# Tuning a nanobody against an HNH endonuclease

The target is an HNH endonuclease from Aurantimonadaceae, or possibly one domain of it: MARKNRDESWLADEEAERAPPEPCWLCGRPLGKTVDRFHPIPKSRGGKDTVPVHPICRETIDANFTASELVRHAESGTPLTDNETVARFVKWVSGKPADFHSATKTGR

The starting binder is a nanobody (VHH): QLQLVESGGGLVQAGGSLRLSCTASGSVNVMGWFRQGPGKEREFVAVIYVLSGSTYYVDSVKGRFTISRDNAKNTLYLQMNSLKSEDTAVYYCAALRLSYLYYDYWGKGTRVTVSS

In silico complex, binder last:
């Protein structure tokens, strides 16, 4: 399921060797080999588009937002990093390798 | 919401130079240039990651094009030197705003024509 029209996406051809490093939608680090898809508007609320995130970033979003809060961010046009716990997580993970994953969730 | 407005395109002789500009209406995390030549798919040209300052280029423009940004003006530039006919294309500004619902943004493009 595509999050954007392929003609207009930076992600149009991930197999191209000369494509720029694609960033994670949450933390901005390059994506690694394992990429999760996240619905910024949950499927249960009619969301059809997905964005690429690291698995640890996906877990952090899941731990810190309800479906209603995600819809509120979408309606108000605000970034998820307005959440202070998530902002601290993004700063903490900024130096980690692309495929870094912790067994302990950081979202509390 | 975020608007990207390109300028600076035009007609230029091979070997010449042009400077493209793109102004963003708000803050962005990544900005770049793509181009679409006649009968071709849109292709990546250059990107700058705003916070780190890191840049990347497609091989065909390395050494000839320079991407840069004026952070105070929220303006992206592409200095294009030693232009070749194969550089003829519509050049699109693109930007990413991370962790926003709508995070991929595209300008309407500015046409560059390089005559032999």

All structures and outcomes here are computed, and none has been checked by experiment. Numbering is sequential along each chain rather than by an antibody scheme, and residues belong to the binder unless marked as the target's.

The site consists largely of loops. At the start, V30, F34, V47, A94, L96 and W106 surround target W10, while F44, Y49 and Y56 lie against target P20 and P21. CDR3, the third binding loop, reaches target W25 and its surroundings.

## Trial 1: Y102->F

Calculations indicate that Y102->F, in CDR3, is neutral toward complex formation. The tyrosine only grazes target K4, and the phenylalanine only grazes target A2 and R6, so the hydroxyl seems to have little to do in this pose. The working design keeps Y102.

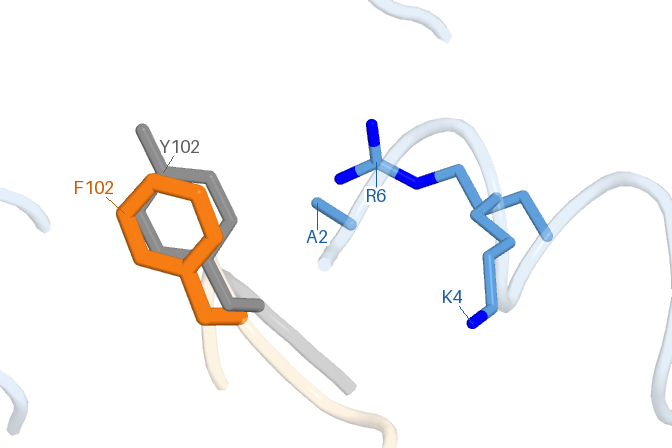
Y102->F near target A2, K4 and R6, with the old side chain gray, the new one orange and target residues blue. Each close-up shows one of several predicted models, with close polar atoms joined by dashes; the description keeps to bonds found in a majority of the models.

## Trial 2: A95->K and Y103->H

With A95->K and Y103->H in CDR3, the predicted interaction loses much of its strength against the working design. A95 sits at the edge of target W10, while Y103 hydrogen-bonds to target R3 and touches target W25 and V51. The variant cannot be placed reliably and is dropped. A crowded lysine or the loss of the tyrosine could be responsible.

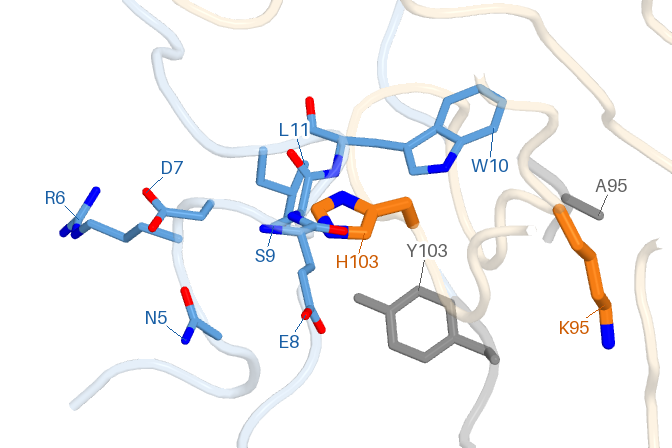
A95->K and Y103->H laid onto the earlier pose, beside target N5 through L11.

## Trial 3: V28->A and D104->E

The modeled complex suggests that V28->A in CDR1, together with D104->E in CDR3, tightens binding. Position 28 has no stable contact in either form, and both acids only skim the target's N-terminal stretch. The pose shifts, however: Y49, S54 and Y56 gain target P30, while S99 and L101 give up some contacts. Neither mutation can be credited alone, and both enter the working design.

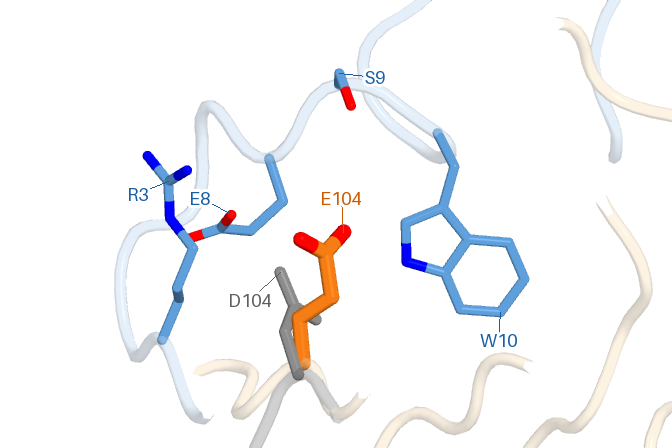
D104->E near target R3, E8, S9 and W10, with the old binder laid onto the new pose.

## Trial 4: V30->I

For V30->I in CDR1, the model reports impaired binding. Both side chains rest against target W10 and P23, but Y49 trades target P21 for R29, and S54 loses target P30. The extra carbon may nudge these neighbors off the prolines, at a cost that a new hydrogen bond from E104 does not repay. V30 stays.

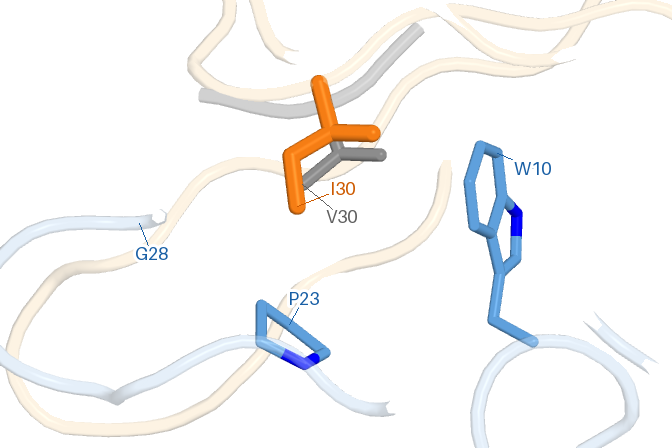
V30->I beside target W10, P23 and G28.

## Trial 5: E104->D and Y105->F

Predicted binding with E104->D and Y105->F, at the end of CDR3, seems weaker than for the working design. Position 105 loses target A2 and the pose shifts. S99 gains contacts with target W25, but V47, Y49 and S54 leave target P20, P21 and P30, respectively. Losing the prolines may again be the cost, and neither mutation is kept.

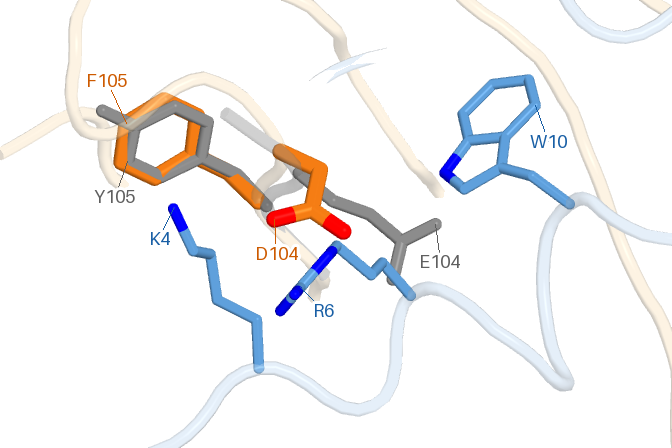
E104->D and Y105->F near target K4, R6 and W10, with the old binder laid onto the new pose.

## Trial 6: A95->K and Y100->K

Calculations indicate that A95->K with Y100->K strongly disfavors complex formation. In the working design, Y100 of CDR3 lies against target P40, I41 and A74 and hydrogen-bonds to target D49. The variant has no trustworthy pose and is discarded. Either lysine could be bringing charge into largely nonpolar surroundings.

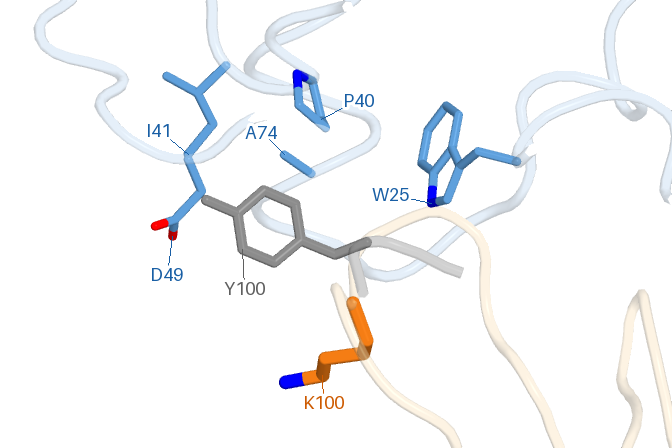
Y100->K with target W25, P40, I41, D49 and A74.

## Trial 7: V30->F and S54->W

With V30->F in CDR1 and S54->W in CDR2, the computed interaction loses strength. Both rings keep the old contacts, and F30 adds target G28, but Y49 loses target P21 and Y102 loses target E22. The same losses in trial 4 hint at too much bulk at position 30, though W54 may contribute. The working design is unchanged.

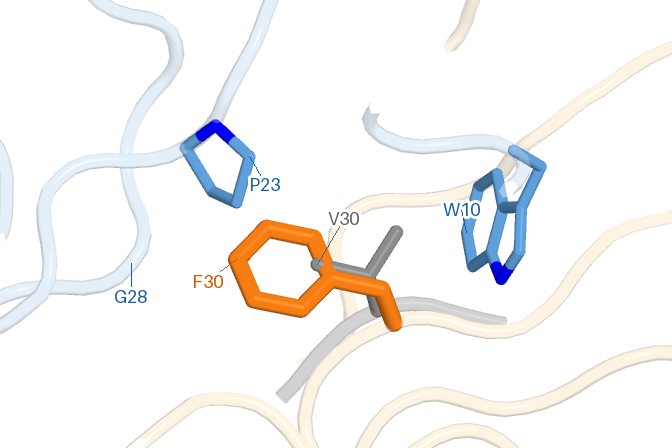
V30->F beside target W10, P23 and G28.

## Trial 8: S54->T

The modeled complex suggests that S54->T tightens binding. Both residues touch target P30, so the contacts do not explain the gain. Threonine's added methyl may simply fit the proline ring more snugly. T54 is carried forward.

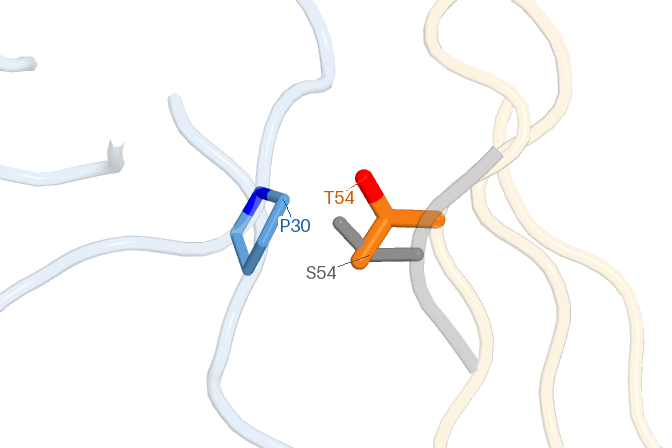
S54->T next to target P30.

## Trial 9: L101->P and Y103->S

For L101->P with Y103->S, the model reports improved binding. Position 101 gives up target D49 and position 103 gives up target R3, while the backbone hydrogen bond to target W25 passes from Y100 to L98. Since proline restricts the backbone and serine removes bulk, the gain may come from a better CDR3 shape. Both join the working design.

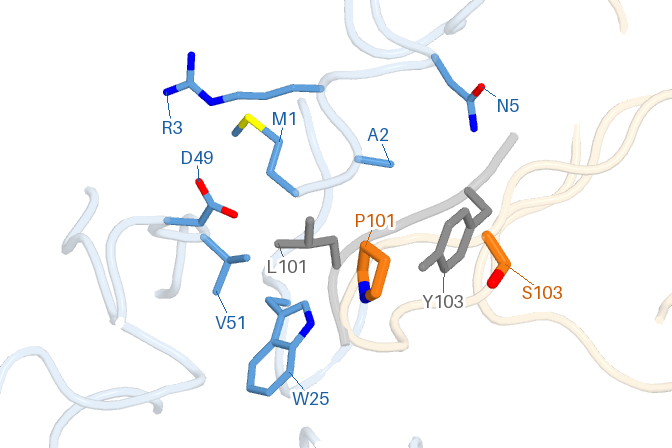
L101->P and Y103->S, with target residues including M1, R3, W25 and D49.

## Trial 10: Y49->F and L51->I

Predicted binding with Y49->F and L51->I, both in CDR2, seems far weaker than for the working design. F49 still covers target P21, P23 and P30 but lacks the hydroxyl that bonds to the backbone of target P21. I51 only brushes target S94, a helix residue that L51 rests against. The lost hydrogen bond is a plausible cause, though it is not isolated here. Both mutations are dropped.

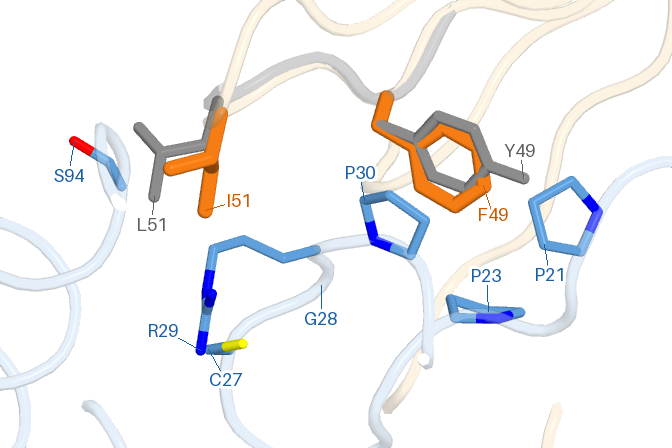
Y49->F and L51->I, with target residues including P21, P23, P30 and S94.

## Trial 11: L98->G

Calculations indicate that L98->G in CDR3 disfavors complex formation. Leucine bridges target P23 and W25, whereas glycine holds no lasting contact. L96 and Y100 also lose contacts, despite gains in CDR2, which suggests that the leucine both fills a hydrophobic patch and steadies its loop. L98 stays.

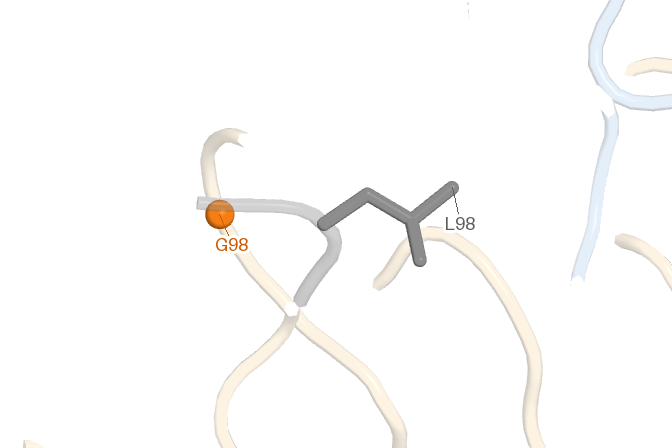
L98->G, with the old binder laid onto the new pose.

## Trial 12: Y100->V

With Y100->V, the predicted interaction gains strength over the working design. Valine gives up target I41, A74 and the hydrogen bond to target D49, but picks up target W25 and V51. Y102 now lies against target P23 and hydrogen-bonds to the backbone of target P23 and W25. The smaller residue probably lets the loop settle so that Y102 can engage. V100 is adopted.

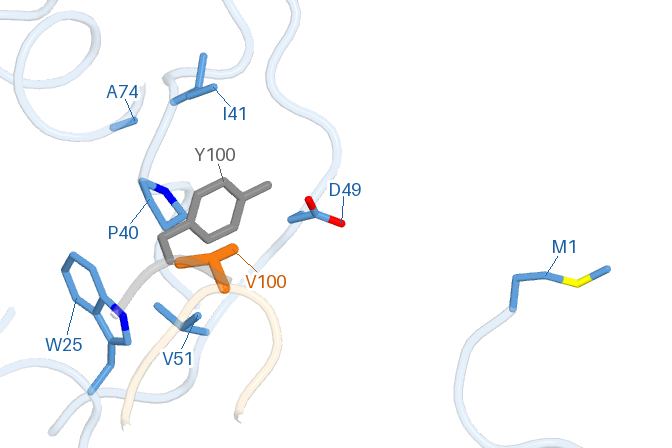
Y100->V, with target residues including W25, P40, D49 and V51.

## Trial 13: V30->I and Y49->T

Modeling suggests that V30->I with Y49->T greatly loosens binding. No dependable pose emerges. Threonine is probably too short to span target P21, P23 and P30 or to make the tyrosine's hydrogen bond, and I30 is already unfavorable alone in trial 4. Neither is kept.

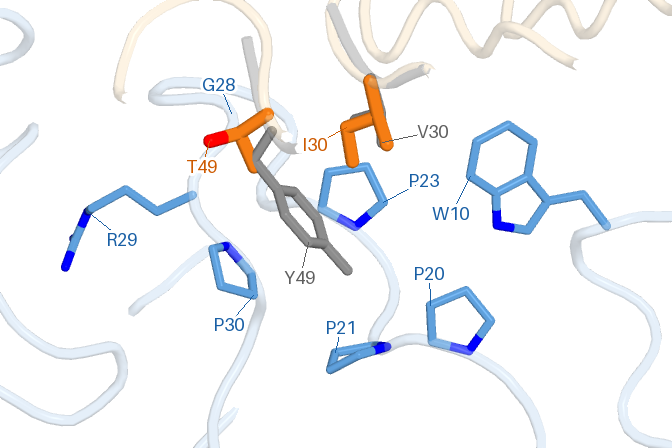
V30->I and Y49->T laid onto the earlier pose, with target residues including W10, P21, P23 and P30.

## Trial 14: Y49->H

For Y49->H, the model reports severely impaired binding. Again the binder cannot be placed with confidence, and this time position 49 alone is responsible. Histidine is aromatic but shorter and more polar, so it likely matches neither tyrosine's cover of the prolines nor its reach to the backbone of target P21. Y49 stays.

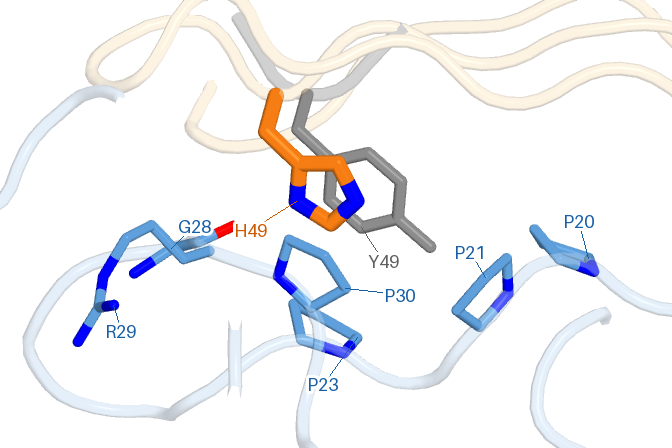
Y49->H, with target residues including P20, P21, P23 and P30.

## Trial 15: E104->Q

Predicted binding with E104->Q seems about level with the working design. Glutamate hydrogen-bonds to target S9 and the backbone of target W10 and L11, whereas glutamine touches and bonds to target W10 alone. The negative charge therefore appears dispensable. The working design retains E104.

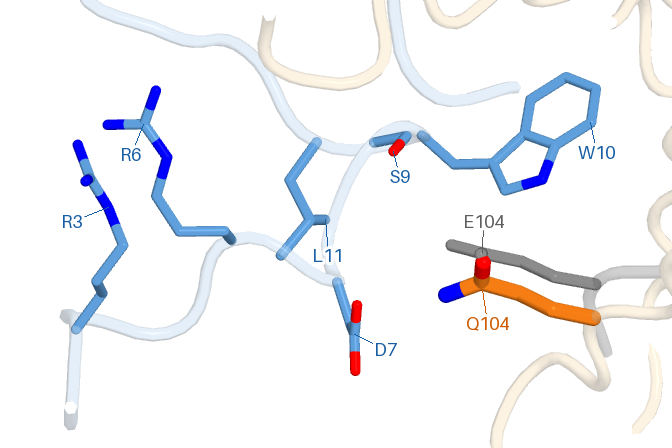
E104->Q, with target residues including S9, W10 and L11.

## Trial 16: V100->K

Calculations indicate that V100->K strongly disfavors complex formation. Lysine might seem a natural partner for target D49, yet it finds no stable contact. L98 and Y102 also lose their hydrogen bonds to target W25, although P101 gains one. A long, charged side chain apparently suits the nonpolar patch of target W25, P40 and V51 poorly. V100 remains.

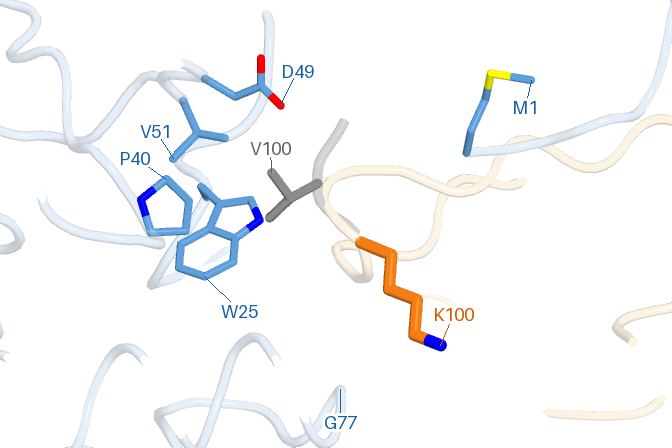
V100->K, with target residues including W25, P40, D49 and V51.

## Trial 17: V100->Y and Y102->F

With V100->Y and Y102->F, the computed interaction loses strength. Y100 resumes its former contacts, while F102 touches only target W25 and V51 and cannot make the hydroxyl's bonds to the target backbone. Undoing trial 12 could explain the loss by itself, so the cost of Y102->F, neutral in the setting of trial 1, is uncertain here. Neither is kept.

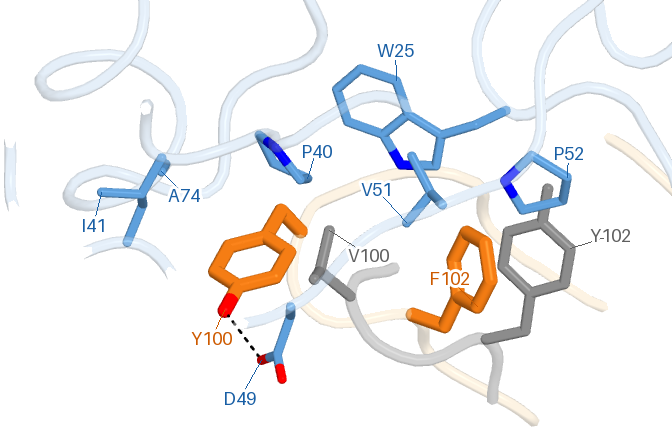
V100->Y and Y102->F, with target residues including W25, P40, D49 and V51.

## The final design

The best design is the one from trial 12, carrying V28->A, S54->T, Y100->V, L101->P, Y103->S and D104->E. Its interface is modeled with confidence, and it is predicted to bind far better than the starting nanobody.

Its sequence is: QLQLVESGGGLVQAGGSLRLSCTASGSANVMGWFRQGPGKEREFVAVIYVLSGTTYYVDSVKGRFTISRDNAKNTLYLQMNSLKSEDTAVYYCAALRLSVPYSEYWGKGTRVTVSS

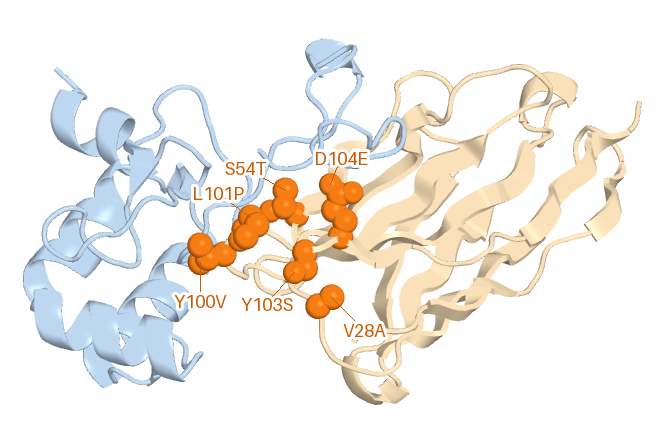
The final complex, with the target pale blue, the binder pale orange and side chains that differ from the start as orange spheres.

## What this target wants

The predictions favor hydrophobic cover for the target's tryptophans and prolines, secured by hydrogen bonds to its loop backbone. V30, F34, V47, A94, L96 and W106 enclose target W10, with glutamate or glutamine at 104 alongside. Target P21, P23 and P30 call for tyrosine at 49, supported by Y56 and by threonine rather than serine at 54. Around target W25, the favored arrangement is leucine at 98, a compact valine at 100 and a tyrosine at 102 placed to reach the backbone, with P101 and S103 favored as a pair.

The predictions disfavor extra bulk at 30, replacement of Y49, glycine at 98 and lysine at 100. Lysine at 95 is also suspect, though it appears only alongside other mutations.